# Fitting a nanobody to glycerol dehydratase

A protein surface that mixes oily side chains, charged groups and exposed backbone poses an awkward chemical problem. Covering hydrocarbon is favorable, but any polar group buried along with it loses its water and needs a new partner. The target here, a glycerol dehydratase sequence from Bacillales, presents such a surface across its strands, helices and loops, and the binder is a 120-residue nanobody.

Target sequence: MNKSSIYITILYNSALPPNQIQEVCAGLEEEGVPFLLQKWDKAGSFIELGKEAASRSPLEVGIGIDQNEDLCVHHDKLKQEEPYLQDKLQNGRTLGKNAARLIKGLPLSL

Starting nanobody: EVQLLESGGGEVQPGGSLRLSCAASGFTISLYSVSWYRQAPGKQREWVSVINIYGITNYAESVKGRFTISRDNAKNTLYLQMSSLRAEDTAVYYCAKPNPSPDNPLSYYWGQGTLVTVKP

Here is the predicted structure of the unmutated complex.
């Protein structure tokens, strides 16, 4: 089994500054959860992107980040408007950390 | 409407065992990382255990090896099997579900709690 295939997908609007996306990634790395970054060149809400990211993810959990700097952690089988977590991209490191903790089964932290 | 109903608490001697239950309604328990917390008198509520959406479990160091979290997806119910109970385990035990909303990004639904008393 190829263990490098175990990850979550992050879909982010291509207009966003790369350094803020890297903060979300830093949150996941601090907690040891692998990820795959993918650009999204079209308009779409952070919720739509989160669901799409989840559907692409082997772990069925994904992160969507839209052009308005809103983001969420979502699951393919949750109702569209009920992501696990949502926040502003300025808090992306904390959200990335908590996405990983959700996957690992650890308590969330602020 | 999300509801969490804990039961199974009671009085027990040191070294004894109890099984707590949390009947969940209004959501599918297997789609969330659901947890047990406890609050002893005069202390802050503390995390005890969690089971994630993949069935992976984790425990606070103080209970590891003595407590076992599990769930029954058909009954939509969370469990905490407690063994080798000690006086310091005396607390009100709560089950918790994450409450992800736009207005409150990091909050939980809580049950009413069930009291566990370990007699000295």
């Amino acid at each position: 089994m190829n263990k490098s295939s175990i990850y979550i997908t992050i879909l982010y609007n291509s207009a966003l500054p790369p350094n803020q996306i890297q903060e979300v990634c830093a949150g996941l790395e601090e907690e040891g959860v692998p990820f795959l970054l993918q650009k999204w060149d079209k308009a779409g809400s952070f919720i739509e992107l989160g669901k799409e990211a989840a559907s692409r993810s082997p772990l069925e959990v994904g992160i969507g980040i839209d052009q308005n700097e809103d983001l969420c952690v979502h699951h393919d089988k949750l109702k569209q408007e009920e992501p696990y977590l949502q926040d502003k991209l300025q808090n992306g490191r904390t959200l990335g950390k908590n996405a990983a903790r959700l996957i690992k089964g650890l308590p969330l932290s602020l | 409407e999300v509801q969490l109903l804990e039961s199974g608490g009671g009085e027990v001697q040191p070294g004894g065992s109890l099984r707590l239950s949390c009947a969940a309604s209004g959501f599918t328990i297997s789609l969330y990382s659901v947890s047990w917390y406890r609050q002893a008198p005069g202390k802050q509520r503390e995390w005890v255990s969690v089971i994630n959406i993949y069935g992976i479990t984790n425990y606070a160091e103080s209970v590891k090896g003595r407590f076992t979290i599990s769930r029954d997806n058909a009954k939509n119910t969370l469990y905490l099997q407690m063994s080798s109970l000690r006086a310091e385990d005396t607390a009100v035990y709560y089950c918790a579900k994450p409450n992800p909303s736009p207005d409150n990004p990091l909050s939980y639904y809580w049950g009413q709690g069930t009291l566990v008393t370990v007699k000295p």

All structures and outcomes here come from computation, with none measured by experiment. Each candidate adds a mutation to the running best and is compared with it. Numbering is sequential along each chain and follows no antibody scheme.

## L31K

If the binder is edited by L31K, it is predicted to bind the target less strongly. Leu31, in the binding loop CDR1, rests against target Lys77 and Leu78 and makes a backbone hydrogen bond to target Tyr84. The lysine variant has no reliable modelled pose, but a positive charge beside Lys77 is a plausible liability.

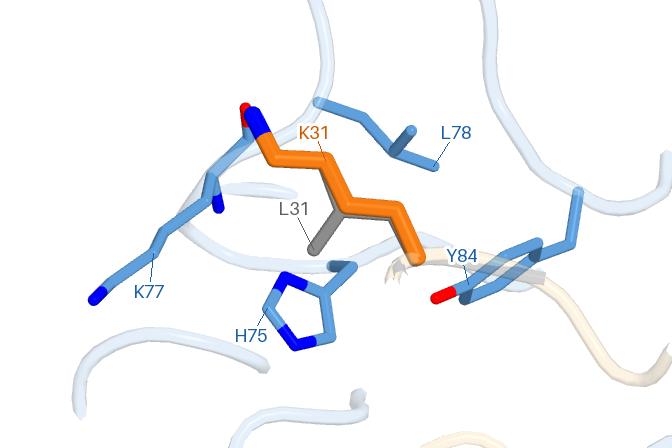
L31K laid onto the earlier pose, with the old side chain gray, the new one orange, and target His75, Lys77, Leu78 and Tyr84 blue. Throughout, dashed lines are the polar contacts of just the one model drawn; some don't hold up in repeat predictions, and the text doesn't count them.

## P102L

With P102L, predicted binding comes out about equal to the running best. Pro102 in CDR3 touches target Gln86, and leucine extends to Asp87 as well. Elsewhere, binder Asn52 gains a hydrogen bond to the backbone of target Leu102. These additions bring no clear advantage, so proline stays.

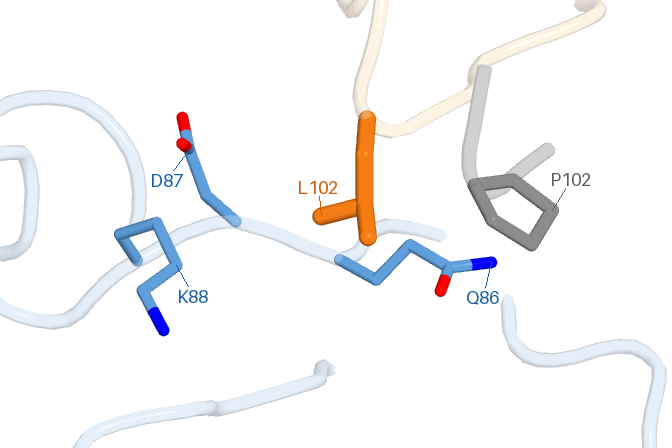
P102L beside target Gln86, Asp87 and Lys88.

## L31I

The modelled interaction between the target and the L31I variant suffers, and its placement is uncertain. Isoleucine is as oily as leucine but branches closer to the backbone, so the fit against target Lys77 and Leu78 may depend on shape.

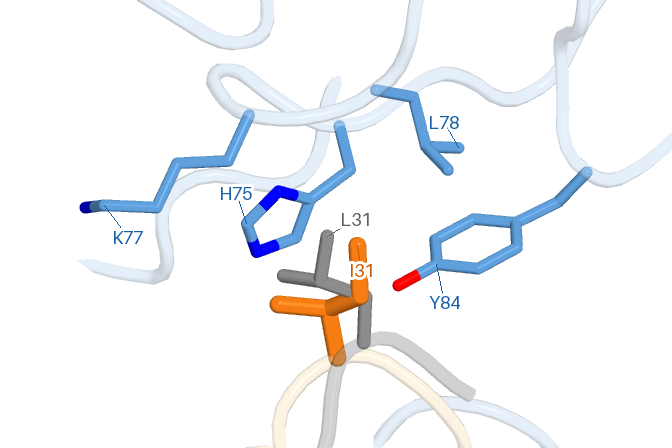
L31I near target His75, Lys77, Leu78 and Tyr84.

## I53F

I53F appears beneficial to predicted binding. Ile53 in CDR2 contacts target Tyr84, whereas phenylalanine also reaches Val61 and His75, probably covering this patch of strands more fully. Binder Asn52 gains a hydrogen bond to the backbone of target Leu102, and binder Pro98 meets target Leu108. This candidate becomes the running best.

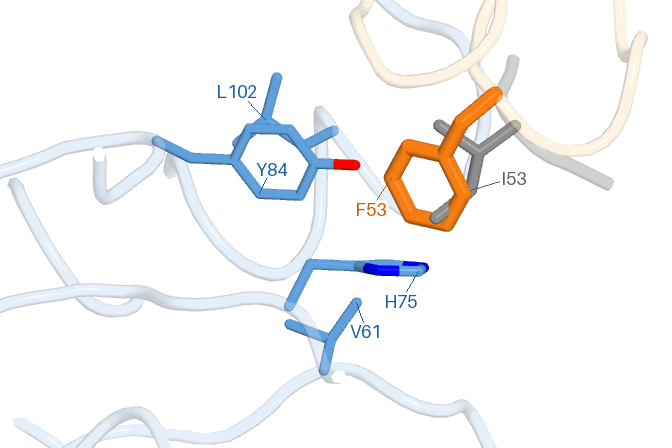
I53F among target Val61, His75, Tyr84 and Leu102.

## L31E

With L31E applied, binding is expected to be greatly reduced. Glutamate might seem a natural partner for target Lys77, yet no dependable pose emerges. The likely cost is losing leucine's fit against target Leu78 and the hydrocarbon stem of Lys77 while partly burying a charge.

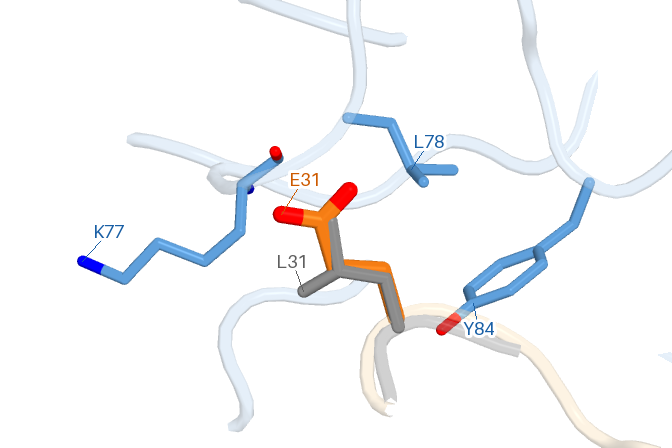
L31E beside target Lys77, Leu78 and Tyr84.

## P98M

Bearing P98M, the binder is predicted to hold the target with about unchanged strength. This CDR3 position gives up target Leu108 for Tyr84 and Leu102, and binder Phe53 also reaches target Leu102. The exchange of hydrophobic contacts seems roughly even, and methionine is not kept.

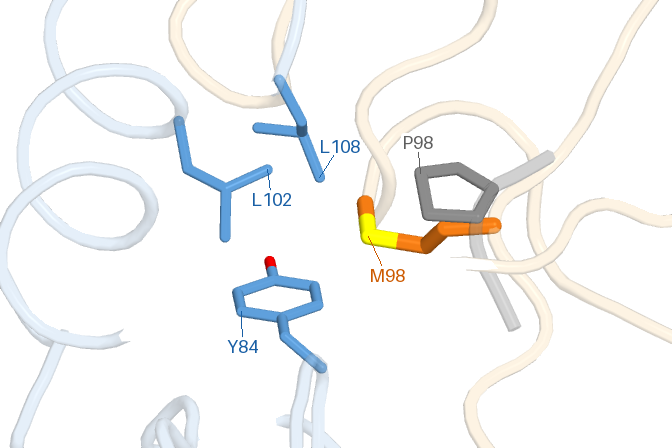
P98M with target Tyr84, Leu102 and Leu108.

## S30G

If the binder is edited by S30G, it is expected to bind about as strongly. Neither serine nor glycine at this CDR1 position keeps in contact with the target. Binder Tyr32 gains a hydrogen bond to target Glu82 without evident benefit, and serine stays.

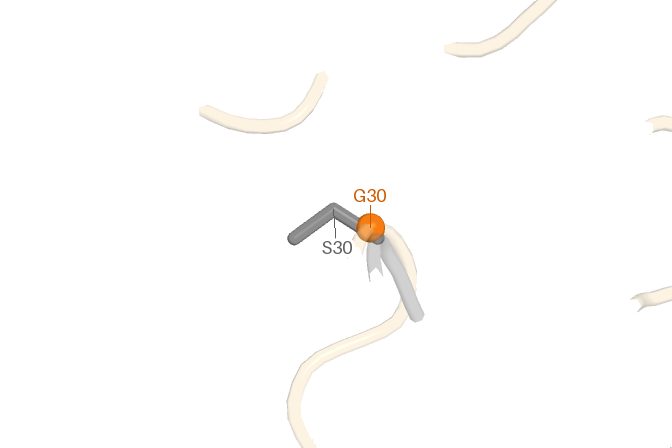
S30G, with no target residue close enough to draw.

## L106D

With L106D, computed binding comes out weaker than for the running best. Binder Leu106 in CDR3 lies along target Leu108, Ser109 and Leu110. The aspartate variant cannot be placed with confidence, and its short, charged side chain is presumably a poor match for those leucines.

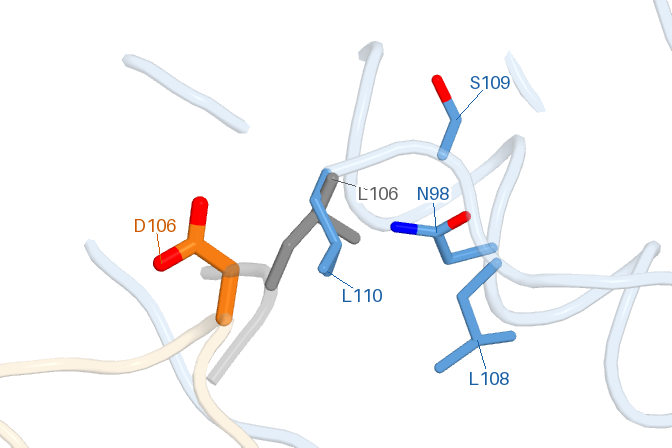
L106D near target Asn98, Leu108, Ser109 and Leu110.

## F53L

The predicted interaction between the target and the F53L variant is essentially unaffected. Phenylalanine sits against target Val61, His75 and Tyr84, while leucine only grazes these and target Leu102. Binder Pro105 gains contact with target Asp87, and binder Pro98 loses target Leu108. The contacts do not clearly explain the tie, but an aromatic ring seems optional. Phe53 stays.

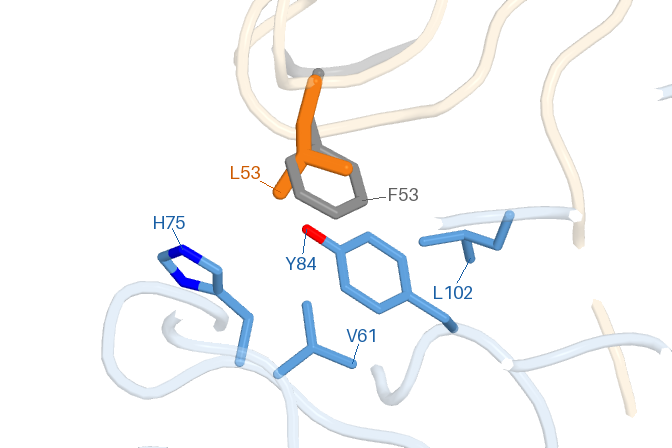
F53L among target Val61, His75, Tyr84 and Leu102.

## P102L alongside I53F

P102L, now made on the design carrying I53F, appears beneficial to computed binding. Proline only brushes target Gln86 and Asp87, whereas leucine settles against both and reaches target Phe46 and Asp70. Binder Tyr32 gains a hydrogen bond to target Glu82, binder Pro100 gains a backbone hydrogen bond to target Gln86, and binder Phe53 meets target Leu102.

The same mutation is neutral in the starting design, so Phe53 may seat the nanobody in a way that lets leucine reach farther. The running best now carries I53F and P102L.

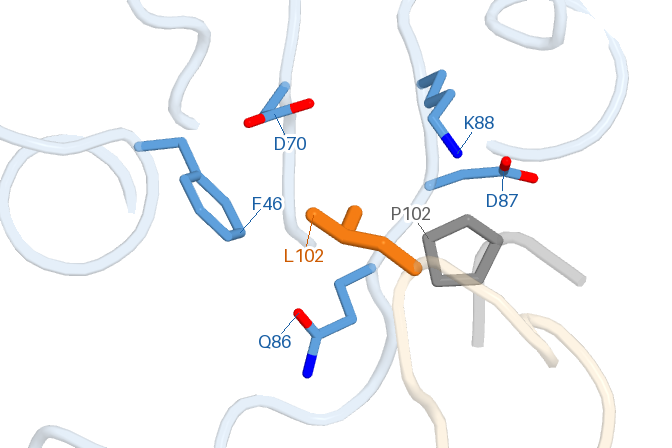
P102L with target Phe46, Asp70, Gln86, Asp87 and Lys88.

## V50H

With V50H applied, predicted binding is sharply reduced. Val50 in CDR2 makes a compact hydrophobic contact with target Leu106. Histidine yields no trustworthy pose, perhaps because its larger, polar ring cannot fit against this target loop.

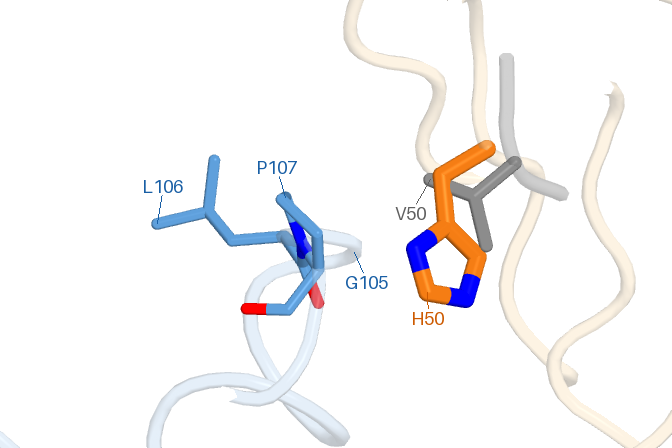
V50H beside target Gly105, Leu106 and Pro107.

## N58R

Bearing N58R, the binder is predicted to bind the target far less strongly. Asn58 in CDR2 lies against target Gly105 and hydrogen-bonds to its backbone. Arginine can also donate hydrogen bonds, but it probably overshoots so near a partner, and the bound arrangement becomes uncertain.

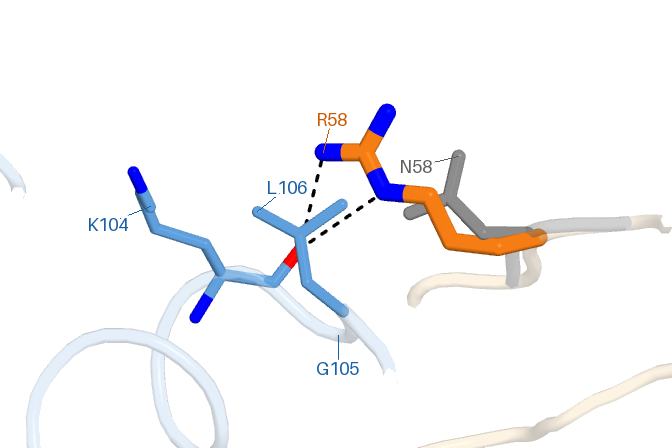
N58R near target Lys104, Gly105 and Leu106.

## N58W

If the binder is edited by N58W, it is expected to bind much less strongly. No convincing pose is found. Tryptophan's bulky rings seem unlikely to reproduce the close hydrogen bond between asparagine and the backbone of target Gly105.

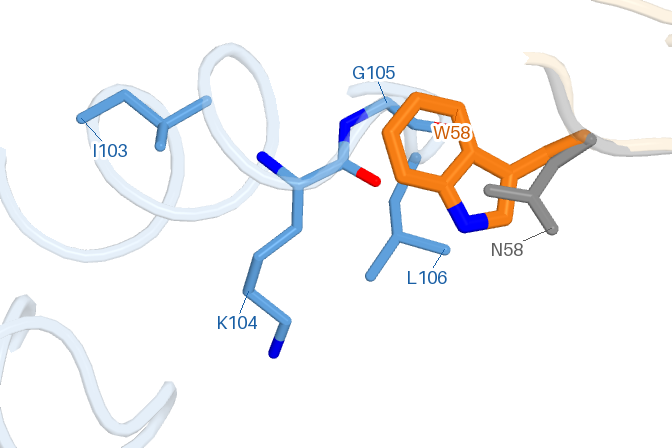
N58W laid onto the earlier pose, with target Ile103, Lys104, Gly105 and Leu106.

## Y54P

With Y54P, modelled binding comes out far weaker than for the running best. Tyr54 in CDR2 covers target Leu59 and Ile103 and hydrogen-bonds to the Leu59 backbone. Proline lacks that reach and may also distort CDR2, though there is no reliable pose to confirm either explanation.

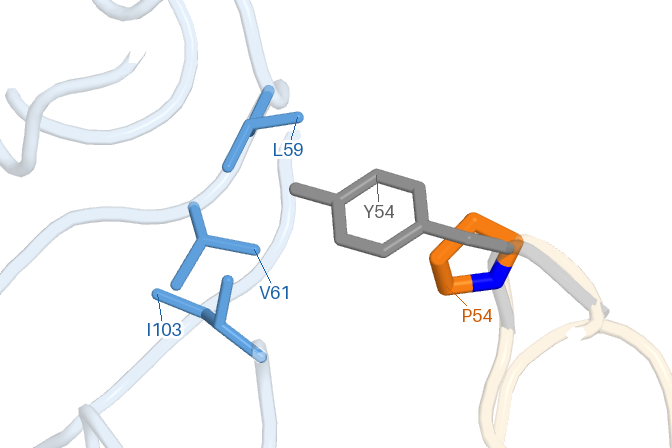
Y54P beside target Leu59, Val61 and Ile103.

## V50W

The predicted interaction between the target and the V50W variant suffers badly, and the complex has no well-defined arrangement. Tryptophan offers target Leu106 plenty of hydrophobic surface, so this result, together with histidine's, suggests that space is the constraint.

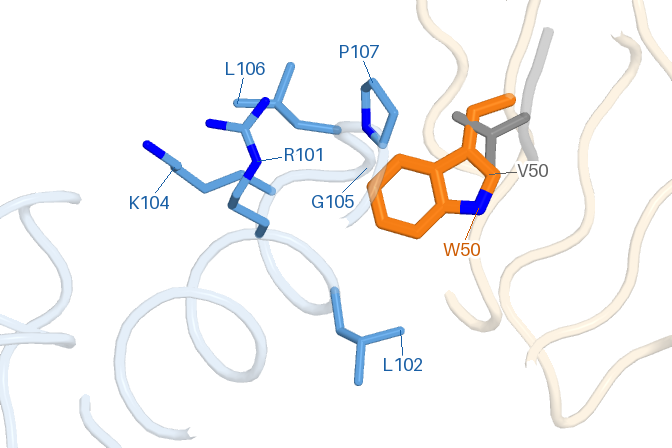
V50W with target Arg101, Leu102, Lys104, Gly105, Leu106 and Pro107.

## P98R

P98R appears detrimental to modelled binding. In the running best, binder Pro98 only skims target Tyr84 and Leu108, while arginine lies against target Leu85 and Leu108. The cost of putting a charge among leucines may outweigh the firmer contact.

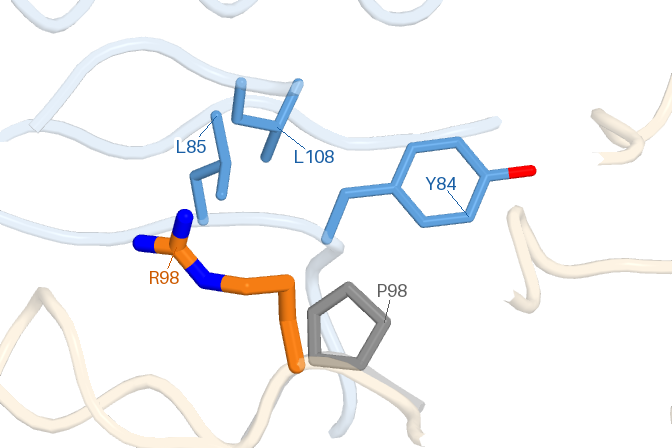
P98R near target Tyr84, Leu85 and Leu108.

## Y54M

With Y54M applied, binding is expected to be roughly maintained. Methionine keeps the contact with target Ile103 but loses both the packing and the hydrogen bond at target Leu59. Binder Pro100 also parts from target Tyr84. Set beside the proline result, this suggests that covering Ile103 or preserving the loop's shape matters more than the hydrogen bond. Tyr54 stays.

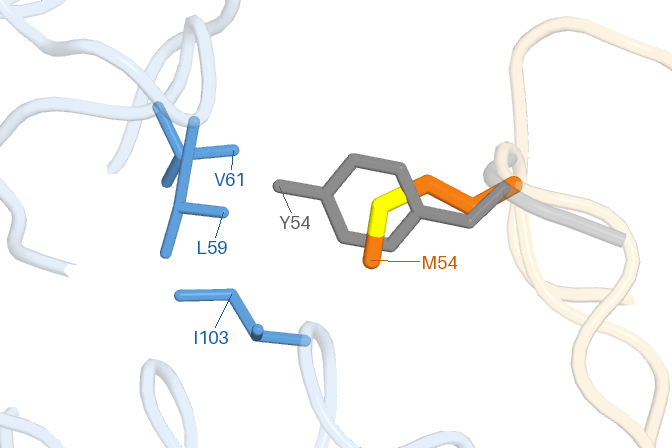
Y54M beside target Leu59, Val61 and Ile103.

## N58V

Bearing N58V, the binder is computed to bind far less strongly, and its position on the target is unresolved. Valine is close to asparagine in size, but its side chain cannot hydrogen-bond to target Gly105. Bulk alone therefore seems insufficient to explain this position's sensitivity.

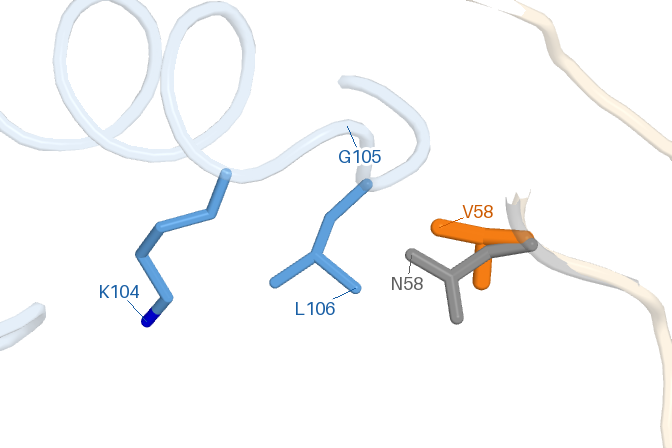
N58V laid onto the earlier pose, with target Lys104, Gly105 and Leu106.

## P98I

If the binder is edited by P98I, it is predicted to bind the target much more strongly. Proline's glancing contacts with target Tyr84 and Leu108 give way to isoleucine nestled against target Leu85 and Leu108. The gain comes even though packing is lost between binder Pro100 and target Gln86, and between binder Leu102 and target Asp70.

Arginine reaches the same leucines but carries a charge, and methionine, tried on an earlier running best, settles elsewhere. A compact, nonpolar side chain against these leucines is thus the likely advantage. P98I is kept.

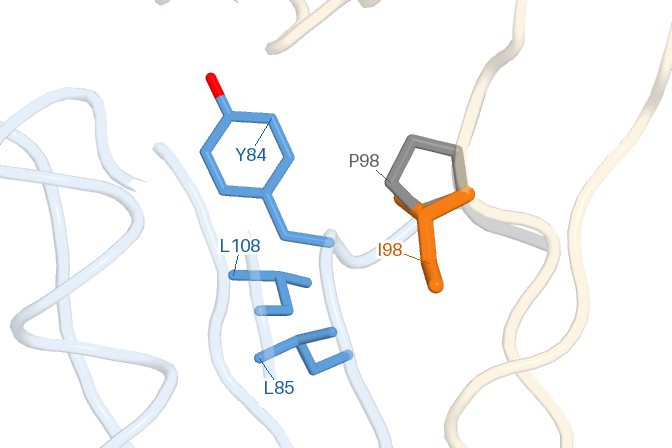
P98I with target Tyr84, Leu85 and Leu108.

## I53F, P98I and P102L together

The best design overall carries I53F, P98I and P102L. Its predicted binding is far stronger than that of the starting nanobody, and its interface is modelled with confidence.

Final nanobody: EVQLLESGGGEVQPGGSLRLSCAASGFTISLYSVSWYRQAPGKQREWVSVINFYGITNYAESVKGRFTISRDNAKNTLYLQMSSLRAEDTAVYYCAKINPSLDNPLSYYWGQGTLVTVKP

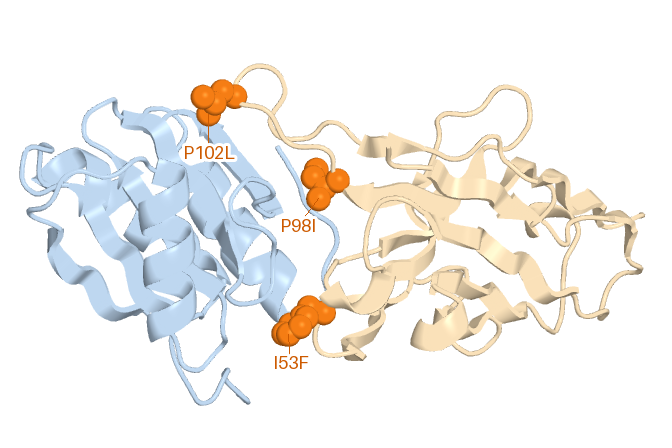
The whole final complex, with the target pale blue, the binder pale orange, and the side chains changed by I53F, P98I and P102L as orange spheres.

## What this target wants from a binder

The predictions favor well-fitted hydrophobic side chains in CDR3: isoleucine at binder position 98 against target Leu85 and Leu108, and leucine at 106 against target Leu108 and Leu110. Leucine at binder position 102 reaches target Phe46, Gln86 and Asp87, though its benefit appears only once Phe53 is present. At position 53 in CDR2, phenylalanine beside target His75 is favored over isoleucine, and leucine does about as well as phenylalanine.

Around target Gly105 and Leu106, the predictions favor small side chains and hydrogen bonds to the backbone. Binder Val50 and Asn58 outperform every replacement tried, and binder Asn52, which is never varied, bonds to the backbone of target Leu102 and Ile103. Binder position 54 accepts tyrosine or methionine over target Ile103, while position 31 prefers leucine even to isoleucine.

The changes to avoid, by these predictions, are charges at binder positions 31, 98 and 106, large rings at 50, proline at 54, and loss of the short amide at 58.